# Side-chain substitutions in a minibinder against a histidine phosphatase

A histidine set among arginines, the phosphate-handling signature of its enzyme family, marks the site studied here on a histidine phosphatase family protein from Propionibacteriaceae. All structures and binding effects are computed, not measured.

Target sequence: MKRLYLIRHAEAEFMGRGRGDHGRVLTDEGHAQARHLGELLADAHITVVLHSTADRATQTAQGMGLSADLRPVEELYNAGTMGLLSVVADLEDAVEVAALVAHAPGVPALVDELAGPDPDPHAAASVLHHYPTATVAGIEFSGSWADLDGSRLFWAARG

Starting minibinder, 64 residues: MEMTLEELEEKNRDLLDLMLDYASVISENPGNPGEVDIDKVIRAYAATAEEFIETYEKIKEKLQ

Modelled complex:
């Protein structure tokens, strides 16, 4: 059974330091949130982190401090659910557990799509109507990365 | 409402960040019907702005 952890980047400054939206960086609280996400995910066995190239997503992925292959992917910037799924589909079969750090609305929309008919009730209550910065949702599935068949929302947390 | 001032302020920071994410999507896809359903994002932006206004009014009440 494979697992995908879907993360909305941590709290970011509202202005992009002269480089527009793509250049918005994490706040001090955002950096603390990223470290806390890393603590929450320490035992998840994540070996790959896909992340948007936006500074705030890069800093979130780096700030988690996981022993994982960090893979910046430009297509994750402002991606909708199909764009997110397309990137996930390229993961190698040998990868069992991955994380993806990206943006709203795509990330929460994908969680809603993958939650399944019988999600964990605590996780569902936490994330299906509210997905603030530094929110993580755990999706488990029996299919391949190209076909997330039998997917289920099993866990959620806030960094 | 039962939220503290600090909780309301945190919520408004998140709502503002969310509006910025929506604005970024809209600005890259102004009328493009492709992967992203722009009509839904525009409506979500408007709904988020209304929630921001409501939360802002509660903050003002607590500061009086």
């Amino acid at each position: 059974m494979k697992r995908l952890y879907l993360i909305r980047h941590a709290e970011a400054e509202f202005m992009g330091r002269g480089r527009g939206d793509h250049g918005r960086v994490l706040t001090d609280e955002g950096h603390a949130q990223a470290r806390h996400l890393g603590e929450l995910l320490a035992d998840a066995h994540i070996t790959v982190v896909l992340h948007s190239t936006a500074d705030r997503a890069t800093q979130t992925a780096q700030g988690m401090g996981l022993s994982a292959d960090l893979r910046p992917v430009e297509e994750l910037y402002n991606a909708g659910t199909m764009g997110l799924l397309s990137v996930v589909a390229d993961l190698e079969d040998a990868v069992e557990v991955a994380a993806l750090v990206a943006h709203a609305p795509g990330v929460p929309a994908l969680v809603d799509e993958l939650a399944g008919p019988d999600p964990d009730p605590h996780a569902a209550a936490s994330v299906l109507h509210h997905y603030p910065t530094a929110t993580v949702a755990g999706i488990e599935f029996s299919g391949s990365w190209a076909d997330l068949d039998g997917s289920r929302l099993f866990w959620a947390a806030r960094g | 409402m039962e939220m503290t001032l600090e909780e309301l302020e945190e919520k408004n920071r998140d709502l503002l960040d969310l509006m910025l994410d929506y604005a970024s999507v809209i600005s890259e896809n102004p009328g493009n019907p492709g992967e992203v359903d722009i009509d839904k994002v525009i409506r979500a932006y408007a709904a988020t702005a209304e929630e921001f206004i409501e939360t802002y009014e509660k903050i003002k009440e607590k500061l009086q």

The binder's first helix lies across the site, presenting acidic side chains to the target's Arg8, Arg24 and Arg56. Each variant carries substitutions in the best binder so far, called the parent, and is compared with it.

## 1. D21E and P30I

Binder Asp21, in the first helix, forms salt bridges with target Arg8, Arg24 and Arg56 but lies near the target's own Asp21. Binder Pro30, in a loop, makes no lasting contact. Predicted affinity increases greatly, and this variant becomes the parent.

Glu21 keeps the bridges to Arg8 and Arg56 and hydrogen-bonds to target His9, His103 and the Ala104 backbone. Since Ile30 also makes no lasting contact, glutamate's longer reach is the likelier explanation, although neither substitution is tested alone.

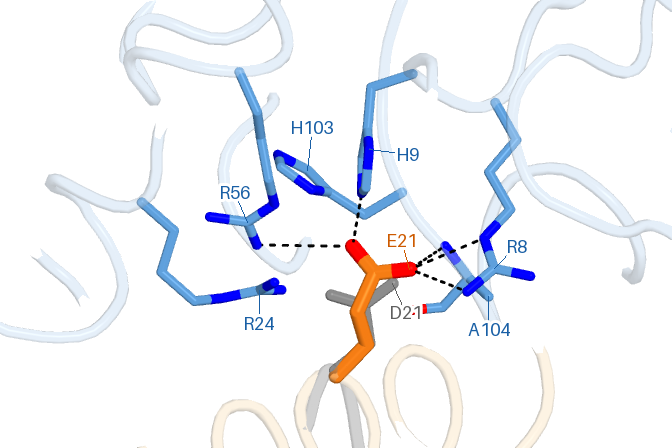
D21E is shown with the old side chain gray, the new one orange, and target residues including Arg8, His9, Arg56 and His103 blue. Each close-up shows one of several predicted models, with close polar atoms joined by dashes; the discussion ignores those that don't recur across predictions.

## 2. V25L and A47Q

Binder Val25 rests against target Asn78, while Ala47, in the second helix, lies outside the interface. The variant is a poorer predicted binder. Leu25 reaches target Pro105 as well as Asn78, so the contacts do not explain the decline.

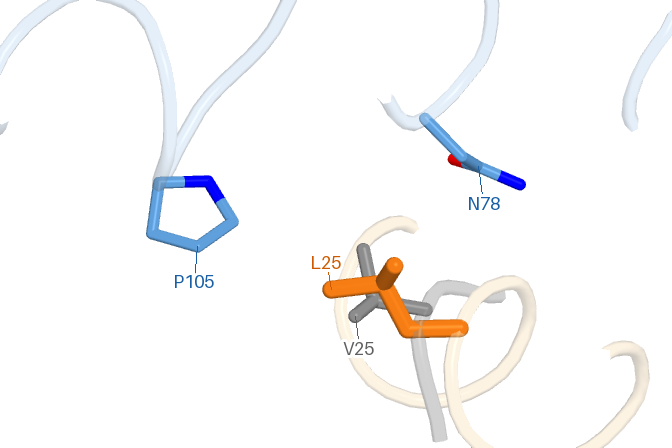
V25L appears beside target Asn78 and Pro105.

## 3. E21D and E35F

Binder Glu21 occupies the histidine pocket, and loop residue Glu35 touches target Met82 and the Gly83 backbone. Predicted affinity decreases sharply. The shorter aspartate loses target His103 and Ala104, while Phe35 only grazes target Asn78 and Gly80. Either change could contribute.

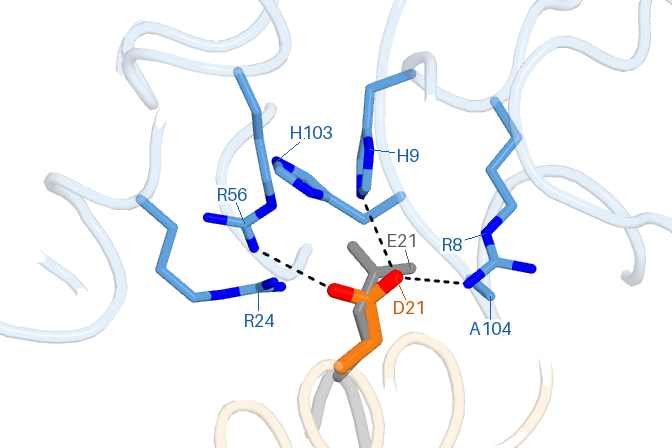
E21D is drawn among target Arg8, His9, Arg24, Arg56, His103 and Ala104.

## 4. R13W and E21Q

Binder Arg13 pairs with target Glu11 and leans on Phe14; Glu21 bridges the pocket's arginines. This variant is expected to be a much weaker binder, and it cannot be placed reliably on the target. Neutralizing position 21 plausibly costs its salt bridges, though the bulky tryptophan may also interfere.

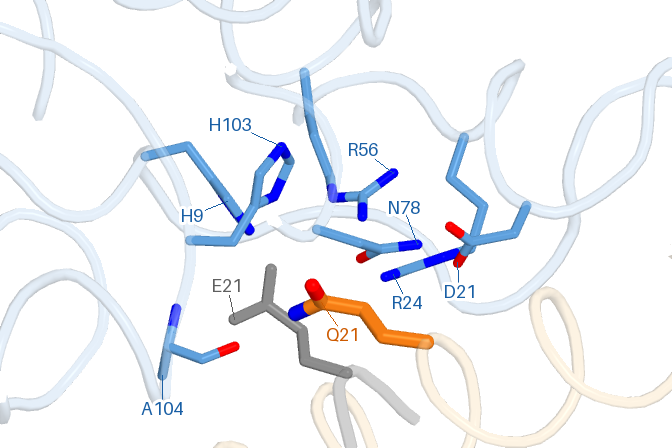
E21Q is shown with target His9, Arg24, Arg56 and His103.

## 5. D17L and E35D

Binder Asp17 forms salt bridges with target Arg8 and Arg24, and Glu35 contacts target Met82 and Gly83. The design is predicted to bind far more weakly, with no dependable binding geometry. Leucine cannot pair with arginine, a likely cost that cannot be separated from shortening residue 35.

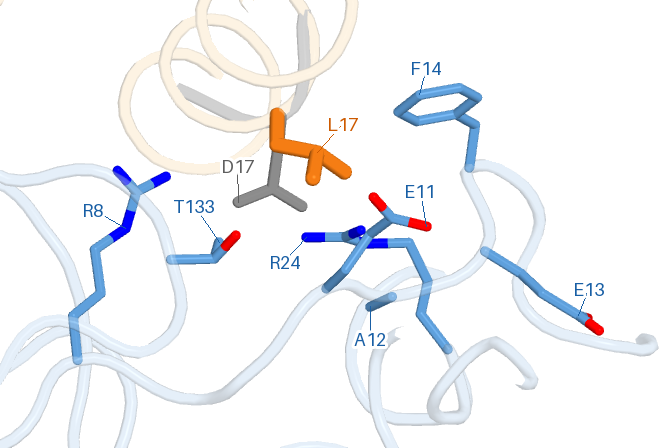
D17L, overlaid on the parent's pose, appears near target Arg8, Phe14 and Arg24.

## 6. R13L and D14T

In the parent, Arg13 contacts target Glu11 and Phe14, and Asp14 lies against target Pro132. A large decrease in predicted affinity follows. Both new residues retain the packing, but the Glu11 salt bridge disappears. Hydrogen bonds from binder Ser24 and Glu28 to target Tyr77 and Asn78, respectively, also vanish, suggesting that the helix shifts.

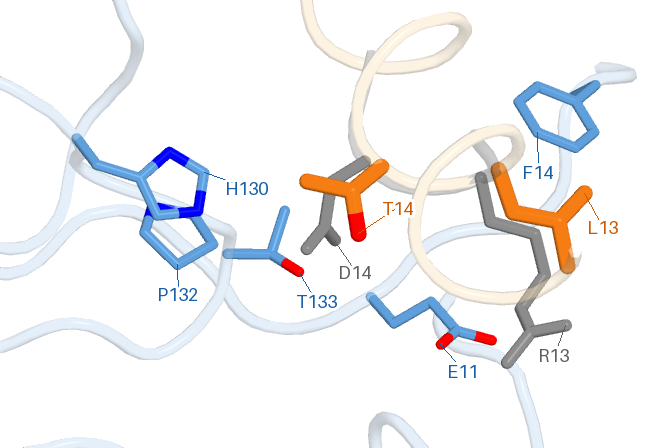
R13L and D14T are drawn with target Glu11, Phe14, Pro132 and Thr133.

## 7. R13H and E21Q

Binder Arg13 again gives up its place beside target Glu11 and Phe14, and the pocket's Glu21 becomes an amide. The variant is predicted to bind much worse, and its placement is uncertain. Sharing E21Q with variant 4 implicates the lost negative charge, but both variants also remove Arg13.

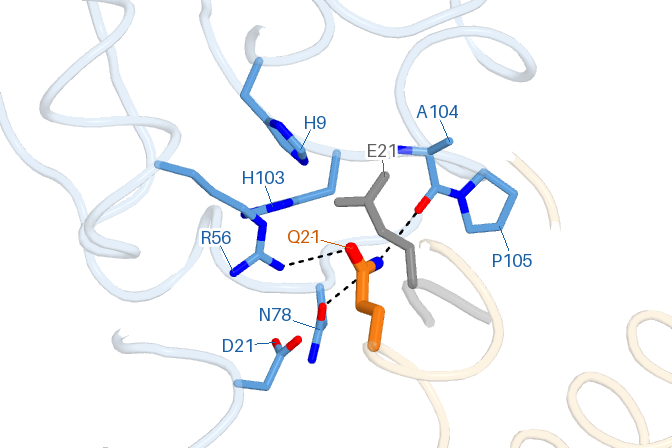
E21Q appears among target His9, Arg56, His103 and Ala104.

## 8. E21G and E35L

Binder Glu21 engages the target's histidines and arginines, while Glu35 meets target Met82 and Gly83. The result is a far poorer predicted binder, without a trustworthy modelled complex. Glycine presumably empties the pocket and loosens the helix, and the leucine side chain cannot hydrogen-bond.

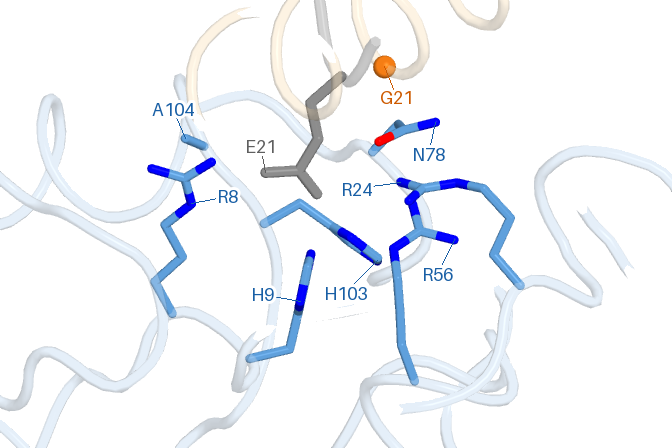
E21G is shown with target Arg8, His9, Arg56 and His103.

## 9. D17K and L18Q

Binder Asp17 pairs with target Arg8 and Arg24, whereas Leu18 only brushes target Arg8 and Ala104. Predicted affinity decreases steeply, and no reliable arrangement emerges. The arginines probably repel lysine, although losing the hydrophobic leucine may also matter.

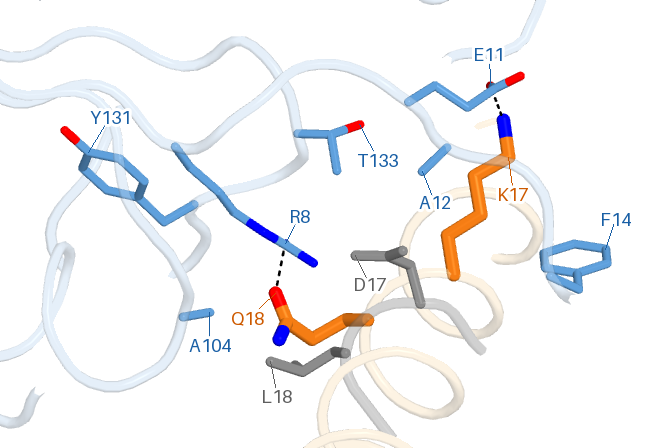
D17K and L18Q appear near target Arg8, Glu11, Phe14 and Ala104.

## 10. L18E and L20V

Binder Leu18 sits at the margin of the interface, and Leu20 lies against target Phe14 and Arg24. A much weaker binder is expected, and its contacts cannot be assigned with confidence. Valine is shorter and less suited to helices, while glutamate may put charge in a hydrophobic position.

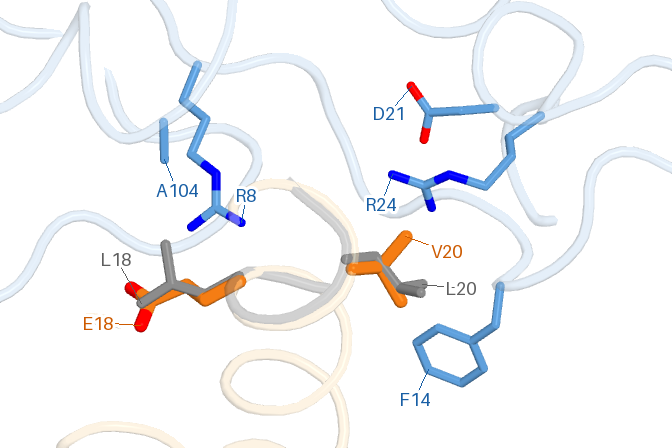
L18E and L20V are drawn with target Arg8, Phe14, Arg24 and Ala104.

## 11. V25F and E50K

Binder Val25 touches target Asn78; Glu50, in the second helix, has no persistent target partner. The variant is predicted to bind more tightly and becomes the parent.

Phe25 covers target Asn78, Gly80 and Pro105, and its backbone hydrogen-bonds to Asn78. Binder Val41 now meets Pro105 too. A flat ring may fit this surface better than the branched leucine of variant 2, though Lys50 could contribute without direct contact.

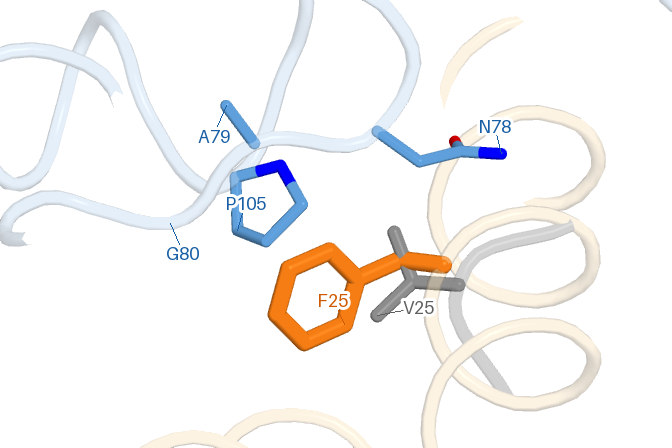
V25F is shown beside target Asn78, Ala79, Gly80 and Pro105.

## 12. D14F and S24N

In this parent, Asp14 contacts target Arg8, Pro132 and the Thr133 backbone, while Ser24 hydrogen-bonds to target Asp21, Tyr77 and Asn78. The design is predicted to bind far worse, and its position is unresolved. Both replacements are larger and may disrupt closely fitted polar contacts.

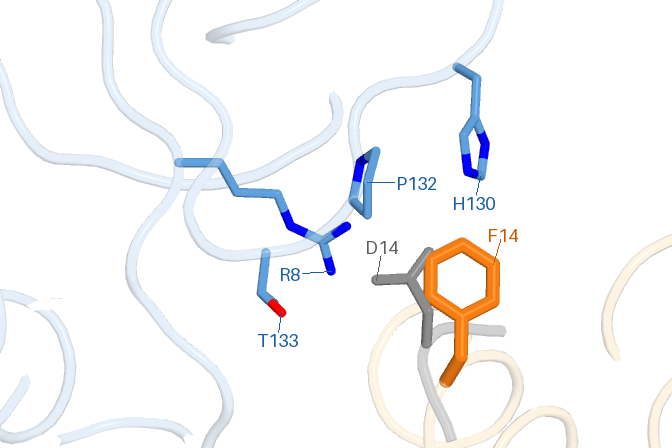
D14F appears with target Arg8, His130, Pro132 and Thr133.

## 13. D14H and E28V

Binder Asp14 bridges to target Arg8, and Glu28 hydrogen-bonds to target Asn78. Predicted affinity decreases. His14 lies against target His130 and Pro132 but loses Arg8 and Thr133, and Val28 keeps only the packing against Asn78. Binder Arg13 also loses its salt bridge. These polar losses probably outweigh the added packing, including that of binder Glu35 against target Met82.

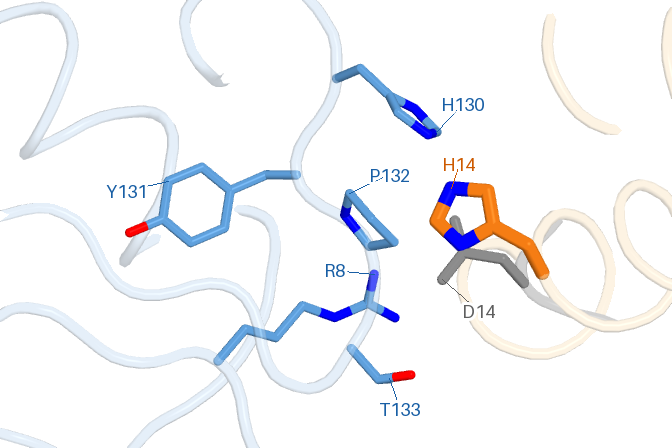
D14H is drawn near target Arg8, His130, Pro132 and Thr133.

## 14. E21Y and E28L

Binder Glu21 fills the histidine pocket, and Glu28 bonds to target Asn78. This is a much poorer predicted binder, for which no credible complex is obtained. Tyrosine is probably too large for the pocket and lacks the complementary charge; the leucine's share is unknown.

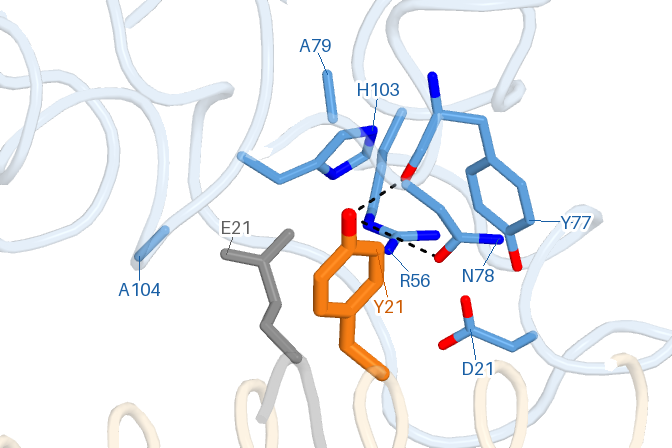
E21Y is shown among target Arg56, Tyr77, Asn78 and His103.

## 15. E21D and E28A

The same binder glutamates, contacting the pocket and target Asn78, are both shortened. Predicted affinity is essentially unchanged, and the parent is retained.

The aspartate binds target Arg8, Arg24, Arg56 and His9 but not His103. Ala28 still touches Asn78, and binder Asp17 gains contact with target Thr133. Aspartate is thus tolerated here, unlike in variant 3, perhaps because Phe25 or Ala28 compensates, or because E35F caused much of that earlier loss.

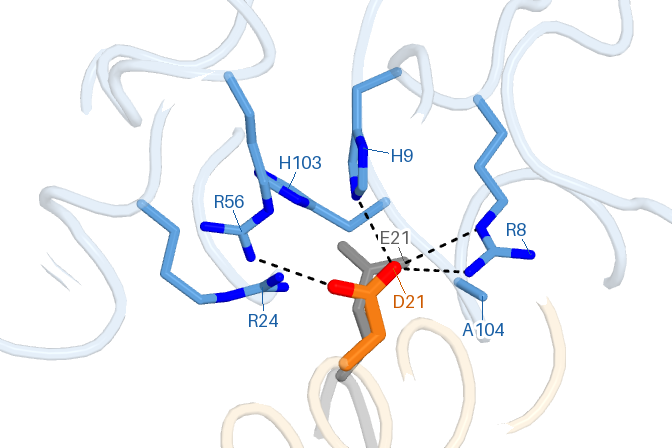
E21D appears with target Arg8, His9, Arg24, Arg56 and His103.

## 16. D14E and E28A

Binder Asp14 contacts target Arg8, Pro132 and Thr133, and Glu28 hydrogen-bonds to target Asn78. The variant is expected to be a stronger binder, and both substitutions are kept.

Glu14 bonds to both the side chain and backbone of Thr133, Ala28 stays against Asn78, and binder Phe25 gains target Ala79. However, Glu14 approaches the like-charged target Glu11, and binder positions 13 and 14 lose their salt bridges. The contacts explain the gain only partly; alanine's preference for helices may help.

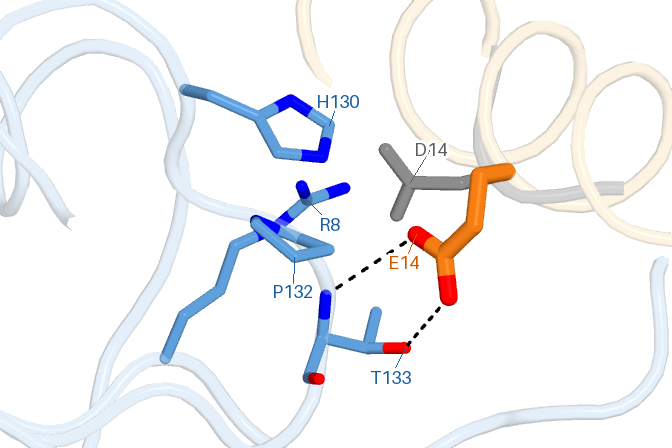
D14E is drawn beside target Arg8, His130, Pro132 and Thr133.

## The resulting design and the target's preferences

Variant 16 is the best overall. It carries D14E, D21E, V25F, E28A, P30I and E50K, and is predicted to bind far better than the starting design, with a confidently modelled interface.

Final sequence: MEMTLEELEEKNRELLDLMLEYASFISANIGNPGEVDIDKVIRAYAATAKEFIETYEKIKEKLQ

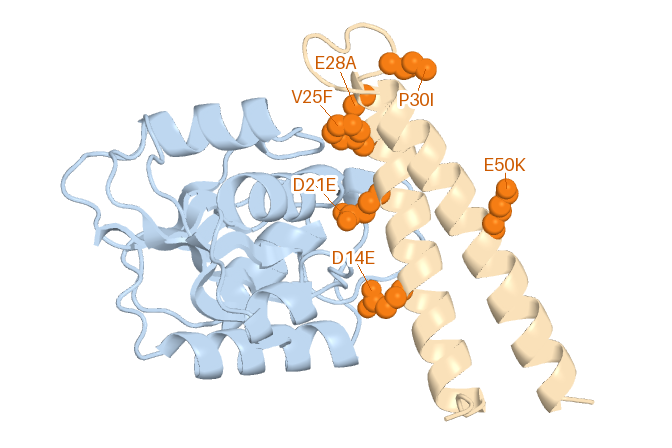
The final complex shows the target in pale blue and the binder in pale orange, with substituted side chains as orange spheres.

The predictions favor a helix with an acidic center: glutamate at binder position 21, reaching the target's histidines and arginines, and aspartate at 17, pairing with Arg8 and Arg24. Packing flanks this center, with binder Arg13, Leu16 and Leu20 against target Phe14, and binder Tyr22, Val41 and an aromatic residue 25 against target Pro105. The favored binder also has an acid at 14 near target Thr133 and a small hydrogen-bonding serine at 24, while alanine suffices at 28.

The predictions disfavor removing the negative charge at binder positions 14, 17 or 21, replacing Arg13, shortening Leu20 or enlarging Ser24. Because every variant pairs two substitutions, these single-position preferences remain inferences.